Editing a nanobody against a Trichlorobacter nucleotidyltransferase domain

The starting design was a 119-residue nanobody, modelled against a helix and a nearby strand of a nucleotidyltransferase domain-containing protein from Trichlorobacter. All structures and binding effects here are computed predictions and should not be read as experimental findings.

Target sequence: MVTQEIRDIVIRLVDAVSTKGVHVDKALLYGSFATGKQTVDSDLDIAIISSDFGRDRFNEGKMLMQLAWRIDARLHPVPVSADSYKNDTWVPLIHEIREHGVEVA

Starting nanobody: QVQLAETGGGLVQPGGARTLSCAASESNSKFTAMGWYRQAPGKPRELVAEILRSGRIYYGDSLKGRFTISRDNAANTVNLQMNNLAPEDTALYYCNAARLKSLELERYWGQGTQVTVSS

Here is the predicted structure of the unmutated complex.
């Protein structure tokens, strides 16, 4: 179950990403928080889906981590292009996000 | 101090429609998110709809596509169009707006407007 606290953290991340000029198509919580298996040490695994991602994964990921550090130390965001999210269903990370992800923003 | 004023509540027949409006005392552009929550008697408050500063909209799970949120930045309002209302939609509906302050979202709430769907 996604709490308002978690939802607010994700909203802040989405707002920060949008302010950088990236159009966010959706944000999905995955990993232990999405399945309810979280512990006090669990990361907040967030997939940011955008049609603006996919050209430079390293710098896209770096930008997301830089924004996330200022919001909540548990955030572990990953950039996912809209195309990859739709079409790369055999890729293990994409499969996990699609199978167990919970849209939160 | 941010103030939010809801209008549009009242008694409505099943299958009817209502538009709720919320006027903000500050420019809509100052809020990271604006939206509507509701609380039925004996139930926890739940998200109905929320629109982010970027224009992205998120709807709560239980609405079955019957509700539409919109934002009028010229009027500093956020509106909720509710269609095909049913008794289970009876609740106190709260306007909410969130502003980023000191690395946290600070949420402001209206007084609420009652929507009652007669059985």
């Amino acid at each position: 179950m996604v709490t308002q606290e978690i939802r607010d953290i994700v909203i802040r991340l989405v707002d920060a990403v949008s302010t950088k000029g990236v159009h966010v198509d959706k944000a999905l919580l995955y990993g232990s928080f999405a399945t309810g298996k979280q512990t006090v040490d669990s990361d907040l695994d967030i997939a940011i889906i955008s049609s603006d991602f996919g050209r430079d994964r390293f710098n896209e990921g770096k930008m997301l981590m830089q924004l996330a550090w200022r919001i909540d130390a548990r955030l572990h965001p990953v950039p996912v292009s809209a195309d990859s999210y739709k079409n790369d269903t055999w890729v293990p990370l994409i499969h996990e996000i699609r199978e167990h992800g919970v849209e939160v923003a | 101090q941010v103030q939010l004023a809801e209008t549009g509540g009242g008694l409505v027949q099943p299958g009817g429609a209502r538009t709720l409006s919320c006027a903000a005392s500050e420019s809509n552009s100052k809020f990271t998110a604006m939206g509507w929550y509701r609380q039925a008697p004996g139930k926890p408050r739940e998200l109905v709809a929320e629109i982010l500063r970027s224009g992205r909209i998120y709807y709560g799970d239980s609405l079955k596509g019957r509700f539409t949120i919109s934002r009028d930045n010229a009027a500093n309002t956020v509106n909720l169009q509710m269609n095909n209302l049913a008794p289970e939609d009876t609740a106190l509906y709260y306007c909410n707006a969130a502003r980023l302050k000191s690395l946290e979202l600070e949420r402001y709430w209206g007084q609420g407007t009652q929507v009652t769907v007669s059985s």

Residues are numbered sequentially along each chain, without an antibody numbering scheme. Along the target's first helix, binder residues Glu50, Arg107 and Arg53 formed salt bridges with Arg7, Asp8 and Asp15, respectively. The binder's Leu52 and Leu105 lay against target Ile11, while its Arg56 and Tyr58 reached the strand running from target Glu103 to Ala105. Each mutant was made from, and compared with, the best design so far, called the reference.

The first mutant combined Thr32 to Ser in CDR1 with Ser102 to Asp in CDR3, and its complex was predicted to form more readily. Thr32 had rested against target Asp15, whereas Ser32 hydrogen-bonded to it. Position 102 had no lasting contact in either form. The new bond may have helped, but the edits were not tested separately. Both were carried forward.

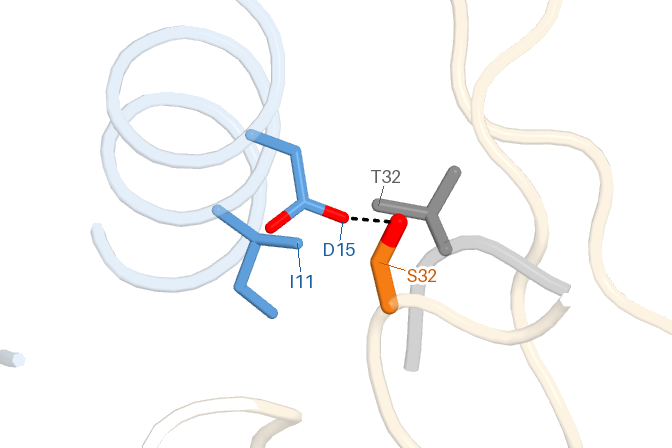
Thr32 to Ser beside target Ile11 and Asp15, with the old side chain in gray, the new one in orange and target residues in blue. Here and below, any dashes link polar atoms that lie close in one sampled model; the text goes by what most predictions agree on, which may be fewer bonds.

The binder bearing Arg107 to Leu in CDR3 was predicted to engage the target far less tightly than the reference. Arginine had formed a salt bridge with target Asp8, which leucine cannot do. The mutant could not be placed reliably, so the need for that charge pair was an inference. Arg107 stayed.

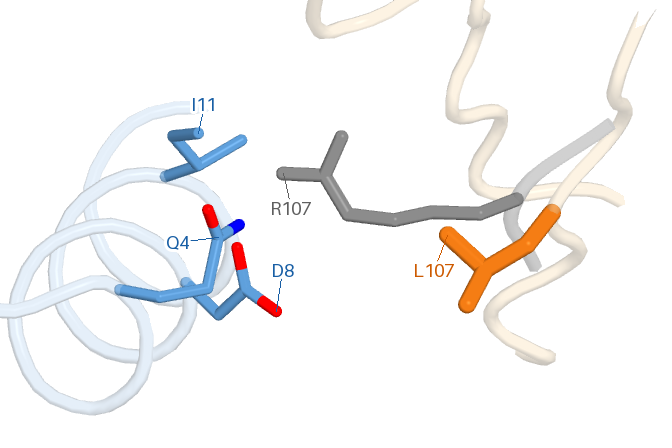
Arg107 to Leu, overlaid on the earlier pose, near target Gln4, Asp8 and Ile11.

For Ser54 to Leu in CDR2, the predicted call was enhanced binding. Serine had only grazed target Ala105, while leucine packed against Val24 in a target loop. The longer, nonpolar side chain probably buried hydrophobic surface that serine could not reach. This mutant became the reference.

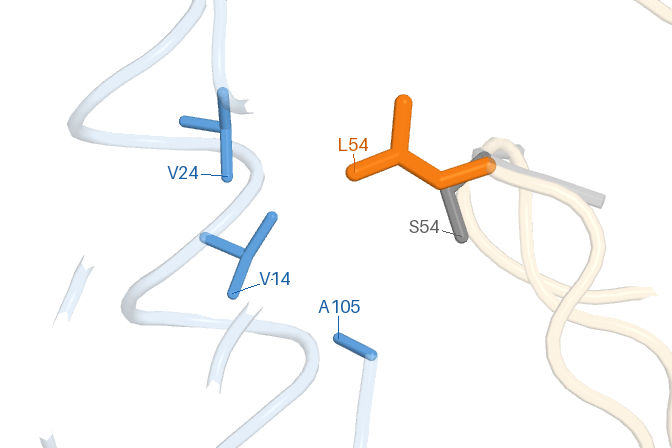
Ser54 to Leu with target Val14, Val24 and Ala105.

With Ser32 to Asn and, in CDR3, Leu105 to Ile, the complex was expected to form much less readily. Asn32 touched target Ile11 in place of serine's hydrogen bond to Asp15. Ile105 kept leucine's partners, target Asp8, Ile11 and Arg12, but the binder's Leu100 lost target Ala16 and its Leu103 lost target Ile71. Either edit could have been responsible, and neither was kept.

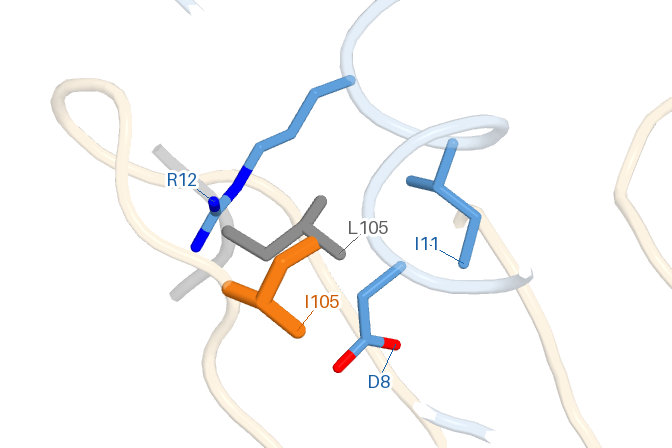
Leu105 to Ile against target Asp8, Ile11 and Arg12.

The mutant carrying Glu50 to Lys and Arg53 to Thr, both in CDR2, was modelled as binding far less tightly. The original residues had paired with target Arg7 and Asp15. Lysine would bring a like charge toward Arg7, and threonine would leave Asp15 without its salt bridge. No dependable pose emerged, the two effects could not be separated, and both edits were dropped.

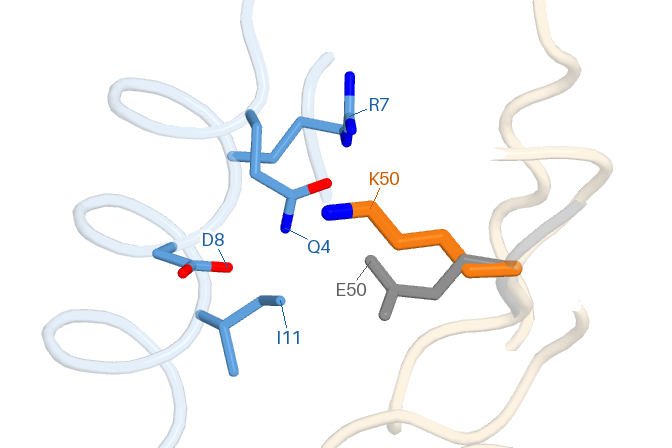
Glu50 to Lys, superimposed on the earlier pose, near target Gln4, Arg7, Asp8 and Ile11.

Leu105 to Phe drew a prediction of reduced binding. The ring met the same target residues as leucine, Asp8, Ile11 and Arg12. Farther away, the binder's Arg56 gained a salt bridge to target Glu103, but it and Tyr58 lost packing on the target strand. The extra bulk may have shifted how the nanobody sat, and leucine was retained.

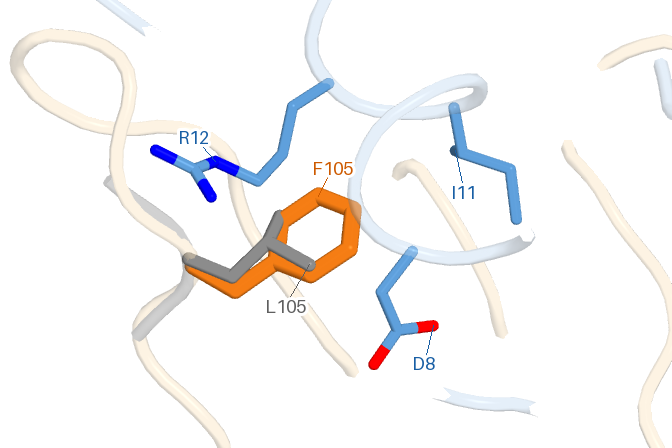
Leu105 to Phe against target Asp8, Ile11 and Arg12.

After Tyr58 to Arg in CDR2, the complex was predicted to form less readily. Tyrosine had packed against target Arg7 and Val104 and hydrogen-bonded to the Val104 backbone. Arginine gave up Val104 and placed its positive charge near Arg7. It did bond to target Gln4, but the binder's Tyr37 lost its own bond there. Repulsion and the lost strand contact plausibly explained the result, and the edit was discarded.

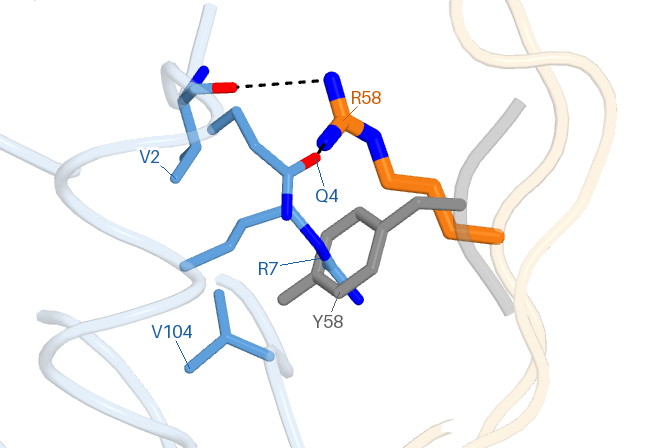
Tyr58 to Arg among target Val2, Gln4, Arg7 and Val104.

The binder with Tyr59 to Trp in CDR2 was expected to hold the target about as tightly as the reference. Neither ring made a sustained contact, so the larger one apparently had nothing to add. The binder's Asp61 lost its touch on target Met1 and its Tyr58 gained one on target Val2, with little net effect. The reference stood.

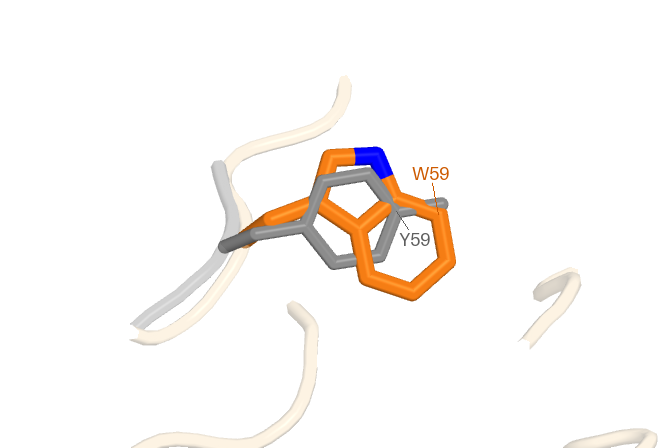
Tyr59 to Trp, with no target residue near enough to be drawn.

For Ser32 to Thr together with Tyr58 to Asp, the prediction was sharply reduced binding. The restored threonine still hydrogen-bonded to target Asp15. Asp58 formed a salt bridge with target Arg7 but lost both the packing and the backbone bond at Val104. The new charge pair may have been a poor exchange for the ring, although a share for Thr32 could not be excluded. Neither edit was kept.

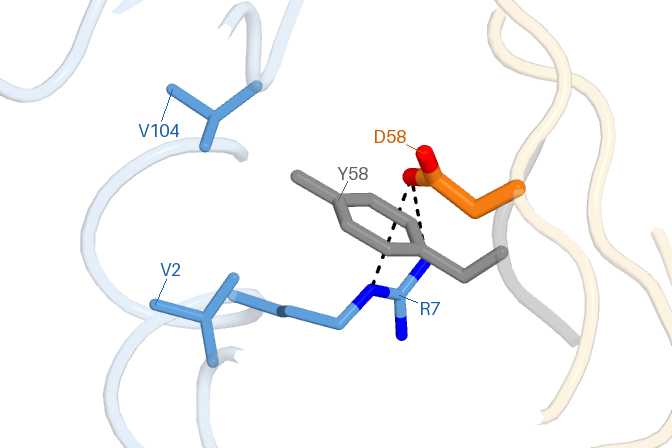
Tyr58 to Asp near target Val2, Arg7 and Val104.

With Leu52 to Thr in CDR2, the complex was predicted to form about as readily as before. Threonine kept leucine's contacts with target Ile11 and Ala105, and the binder's Leu54 now reached Ala105 as well. A smaller, partly polar side chain seemed adequate here, but with no clear gain, leucine remained.

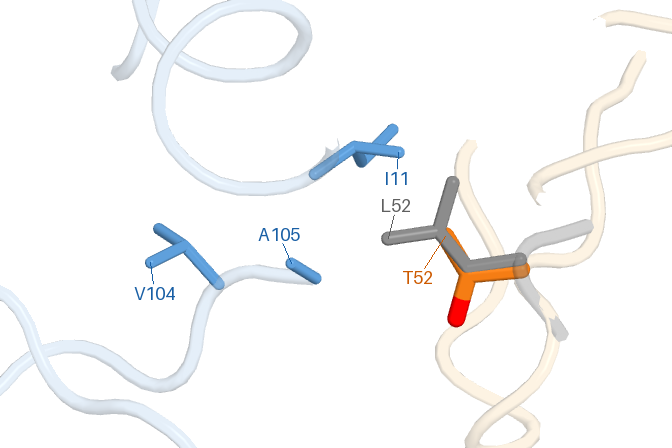
Leu52 to Thr beside target Ile11, Val104 and Ala105.

The mutant bearing Ser32 to His and Leu52 to Lys was computed to engage the target far more weakly. Its placement was uncertain, leaving no new contacts to interpret. Histidine might have crowded the spot where serine bonded to target Asp15, or lysine might have forced a charge against nonpolar target Ile11 and Ala105. Both were set aside.

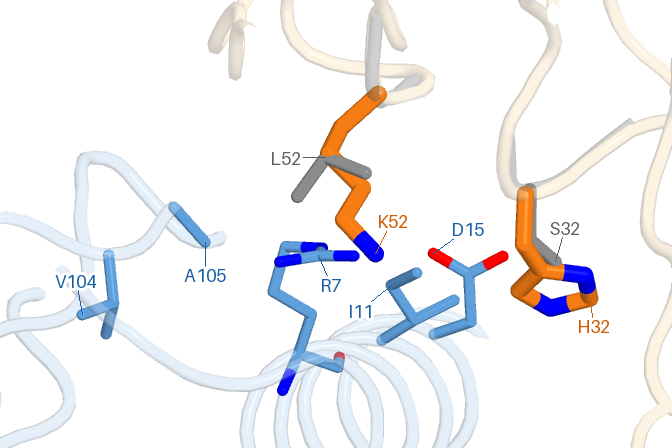
Leu52 to Lys and Ser32 to His, laid over the earlier pose, with target Arg7, Ile11, Asp15, Val104 and Ala105.

Pairing Tyr58 to Phe with Leu105 to Ile gave a predicted call of greatly reduced binding. Phe58 still packed against target Arg7 and Val104 but, lacking the hydroxyl, made no bond to the Val104 backbone. Ile105 kept its helix contacts, yet CDR3 again lost target Ala16 and Ile71. The repeat suggested that isoleucine disturbed the loop, though the missing hydroxyl may also have mattered. The reference was unchanged.

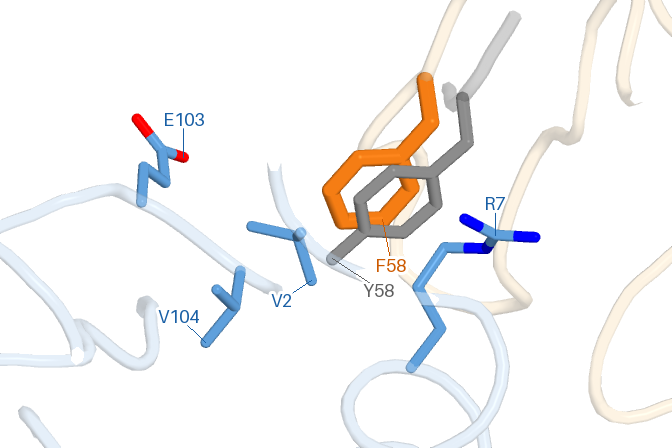
Tyr58 to Phe with target Val2, Arg7, Glu103 and Val104.

When Leu54 to Phe was combined with Leu105 to Ala, the complex was expected to form far less readily. No trustworthy pose was found. Alanine would remove most of the side chain covering target Asp8, Ile11 and Arg12, while phenylalanine might fit poorly against target Val24. Their contributions remained unresolved, and both leucines stayed.

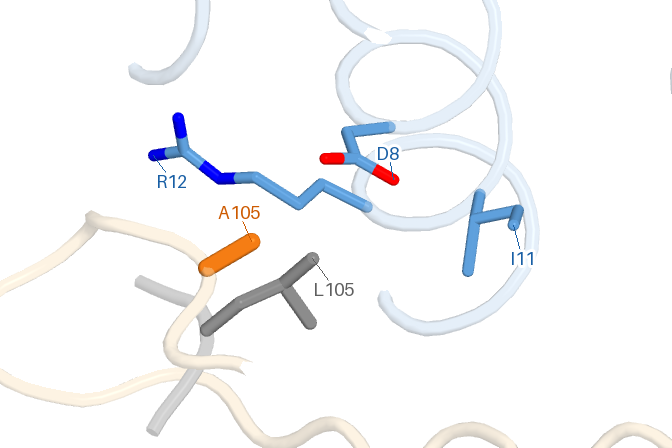
Leu105 to Ala near target Asp8, Ile11 and Arg12.

The binder bearing only Leu105 to Val was predicted to bind much less tightly. Valine touched the same target residues, Asp8, Ile11 and Arg12, but the binder's Leu103 lost target Ile71, as it had in both isoleucine mutants. Valine and isoleucine branch right beside the backbone, which may have reshaped CDR3. Since the larger phenylalanine had also fallen short, leucine's particular shape seemed to matter, and it was kept.

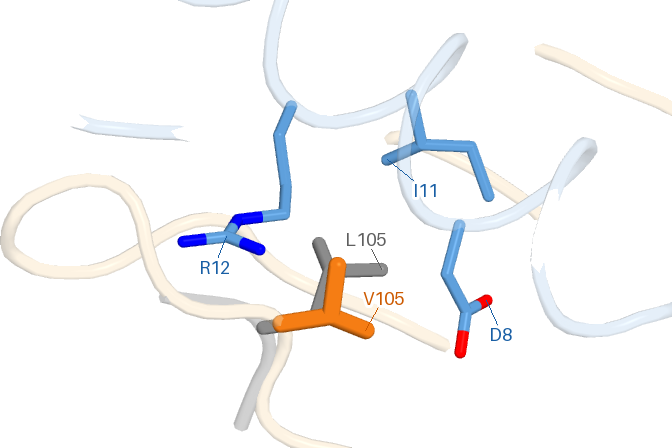
Leu105 to Val against target Asp8, Ile11 and Arg12.

For Glu104 to Asp in the binder's CDR3, the prediction was essentially no change in binding. The shorter acid kept the salt bridge to target Arg12, whose flexible side chain could presumably meet either length. The binder's Tyr58 lost its packing on target Val104 without evident cost. The edit was not adopted.

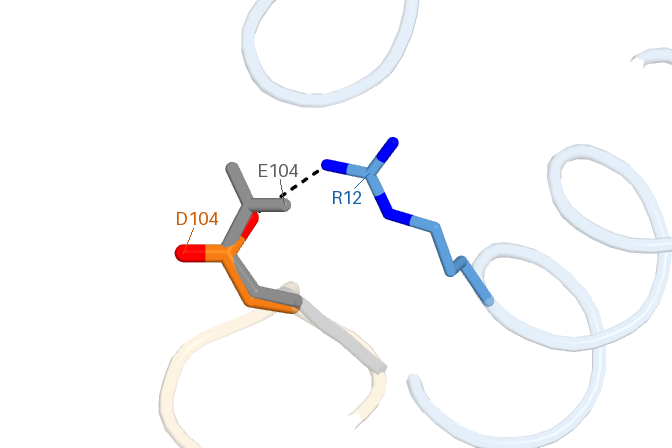
Glu104 to Asp beside target Arg12.

With Leu100 to Lys in CDR3, the complex was modelled as forming much less readily. Leucine had lain across target Arg12, Asp15 and Ala16, and the mutant had no reliable position on the target. Although Asp15 offered an opposite charge, lost nonpolar packing and repulsion from Arg12 may have outweighed it. Leu100 remained.

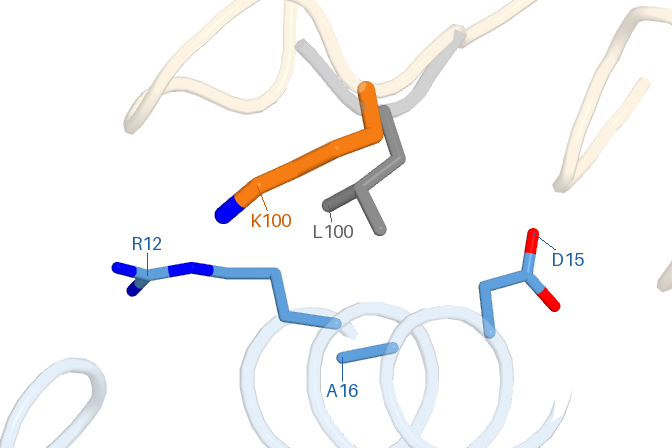
Leu100 to Lys, overlaid on the earlier pose, near target Arg12, Asp15 and Ala16.

The mutant with Tyr59 to Leu was predicted to engage the target about as tightly as the reference. Like tyrosine and tryptophan, leucine found no steady partner, suggesting that this side chain lay outside the interface. Tyrosine stayed.

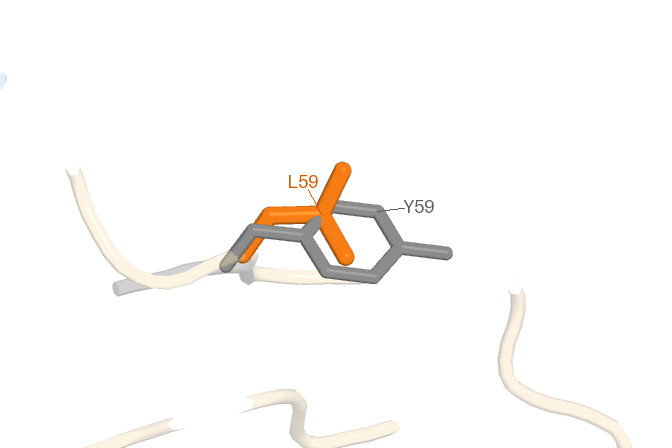
Tyr59 to Leu, with no target residue close enough to show.

For Arg56 to Tyr in CDR2, the predicted call was improved binding. Tyrosine preserved arginine's hydrogen bond to the backbone of target Glu103 and its packing along target Glu103, Val104 and Ala105. Elsewhere, the binder's Ser32, Leu47 and Tyr58 gained packing on target Asp15, Arg7 and Ile11, respectively, while its Leu52 lost target Ala105. Arginine had no salt bridge to give up in the reference, and a rigid ring may have seated the loop better. The edit was carried forward.

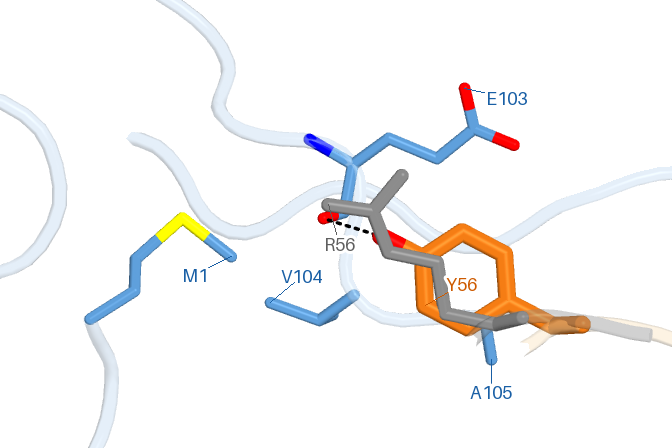
Arg56 to Tyr with target Met1, Glu103, Val104 and Ala105.

That mutant was the best overall, carrying Thr32 to Ser, Ser54 to Leu, Arg56 to Tyr and Ser102 to Asp. Its interface was modelled with confidence, and its predicted binding was far better than that of the starting design.

Final nanobody: QVQLAETGGGLVQPGGARTLSCAASESNSKFSAMGWYRQAPGKPRELVAEILRLGYIYYGDSLKGRFTISRDNAANTVNLQMNNLAPEDTALYYCNAARLKDLELERYWGQGTQVTVSS

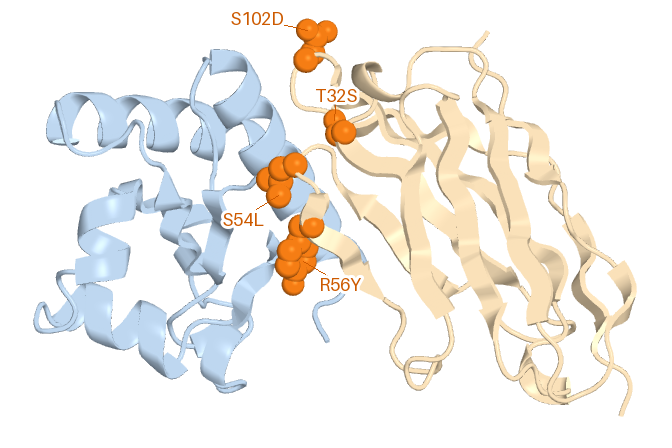
The whole final complex, with the target in pale blue, the binder in pale orange and side chains that differ from the start as orange spheres.

Against this target, the predictions favored nonpolar packing along the first helix, bordered by complementary charges. Binder Leu105 covered target Asp8, Ile11 and Arg12, Leu100 continued toward Ala16, and Leu103 reached Leu67, Arg70 and Ile71. Around them, the preferred design paired binder Arg107 with target Asp8, Arg53 with Asp15, and an acid at position 104 with Arg12. Serine at binder position 32 also bonded to Asp15, though its benefit was never isolated.

Beside the helix, the predictions favored leucine at binder position 54 to reach target Val24, and tyrosines at 56 and 58 to pack along the target strand and hydrogen-bond to its backbone. Binder position 59 tolerated other large side chains, and position 52 accepted threonine. The changes to avoid were removing the charge at binder position 107, placing a positive charge at 58 or 100, and exchanging Leu105 for a bulkier or beta-branched residue, even one that touched the same target residues.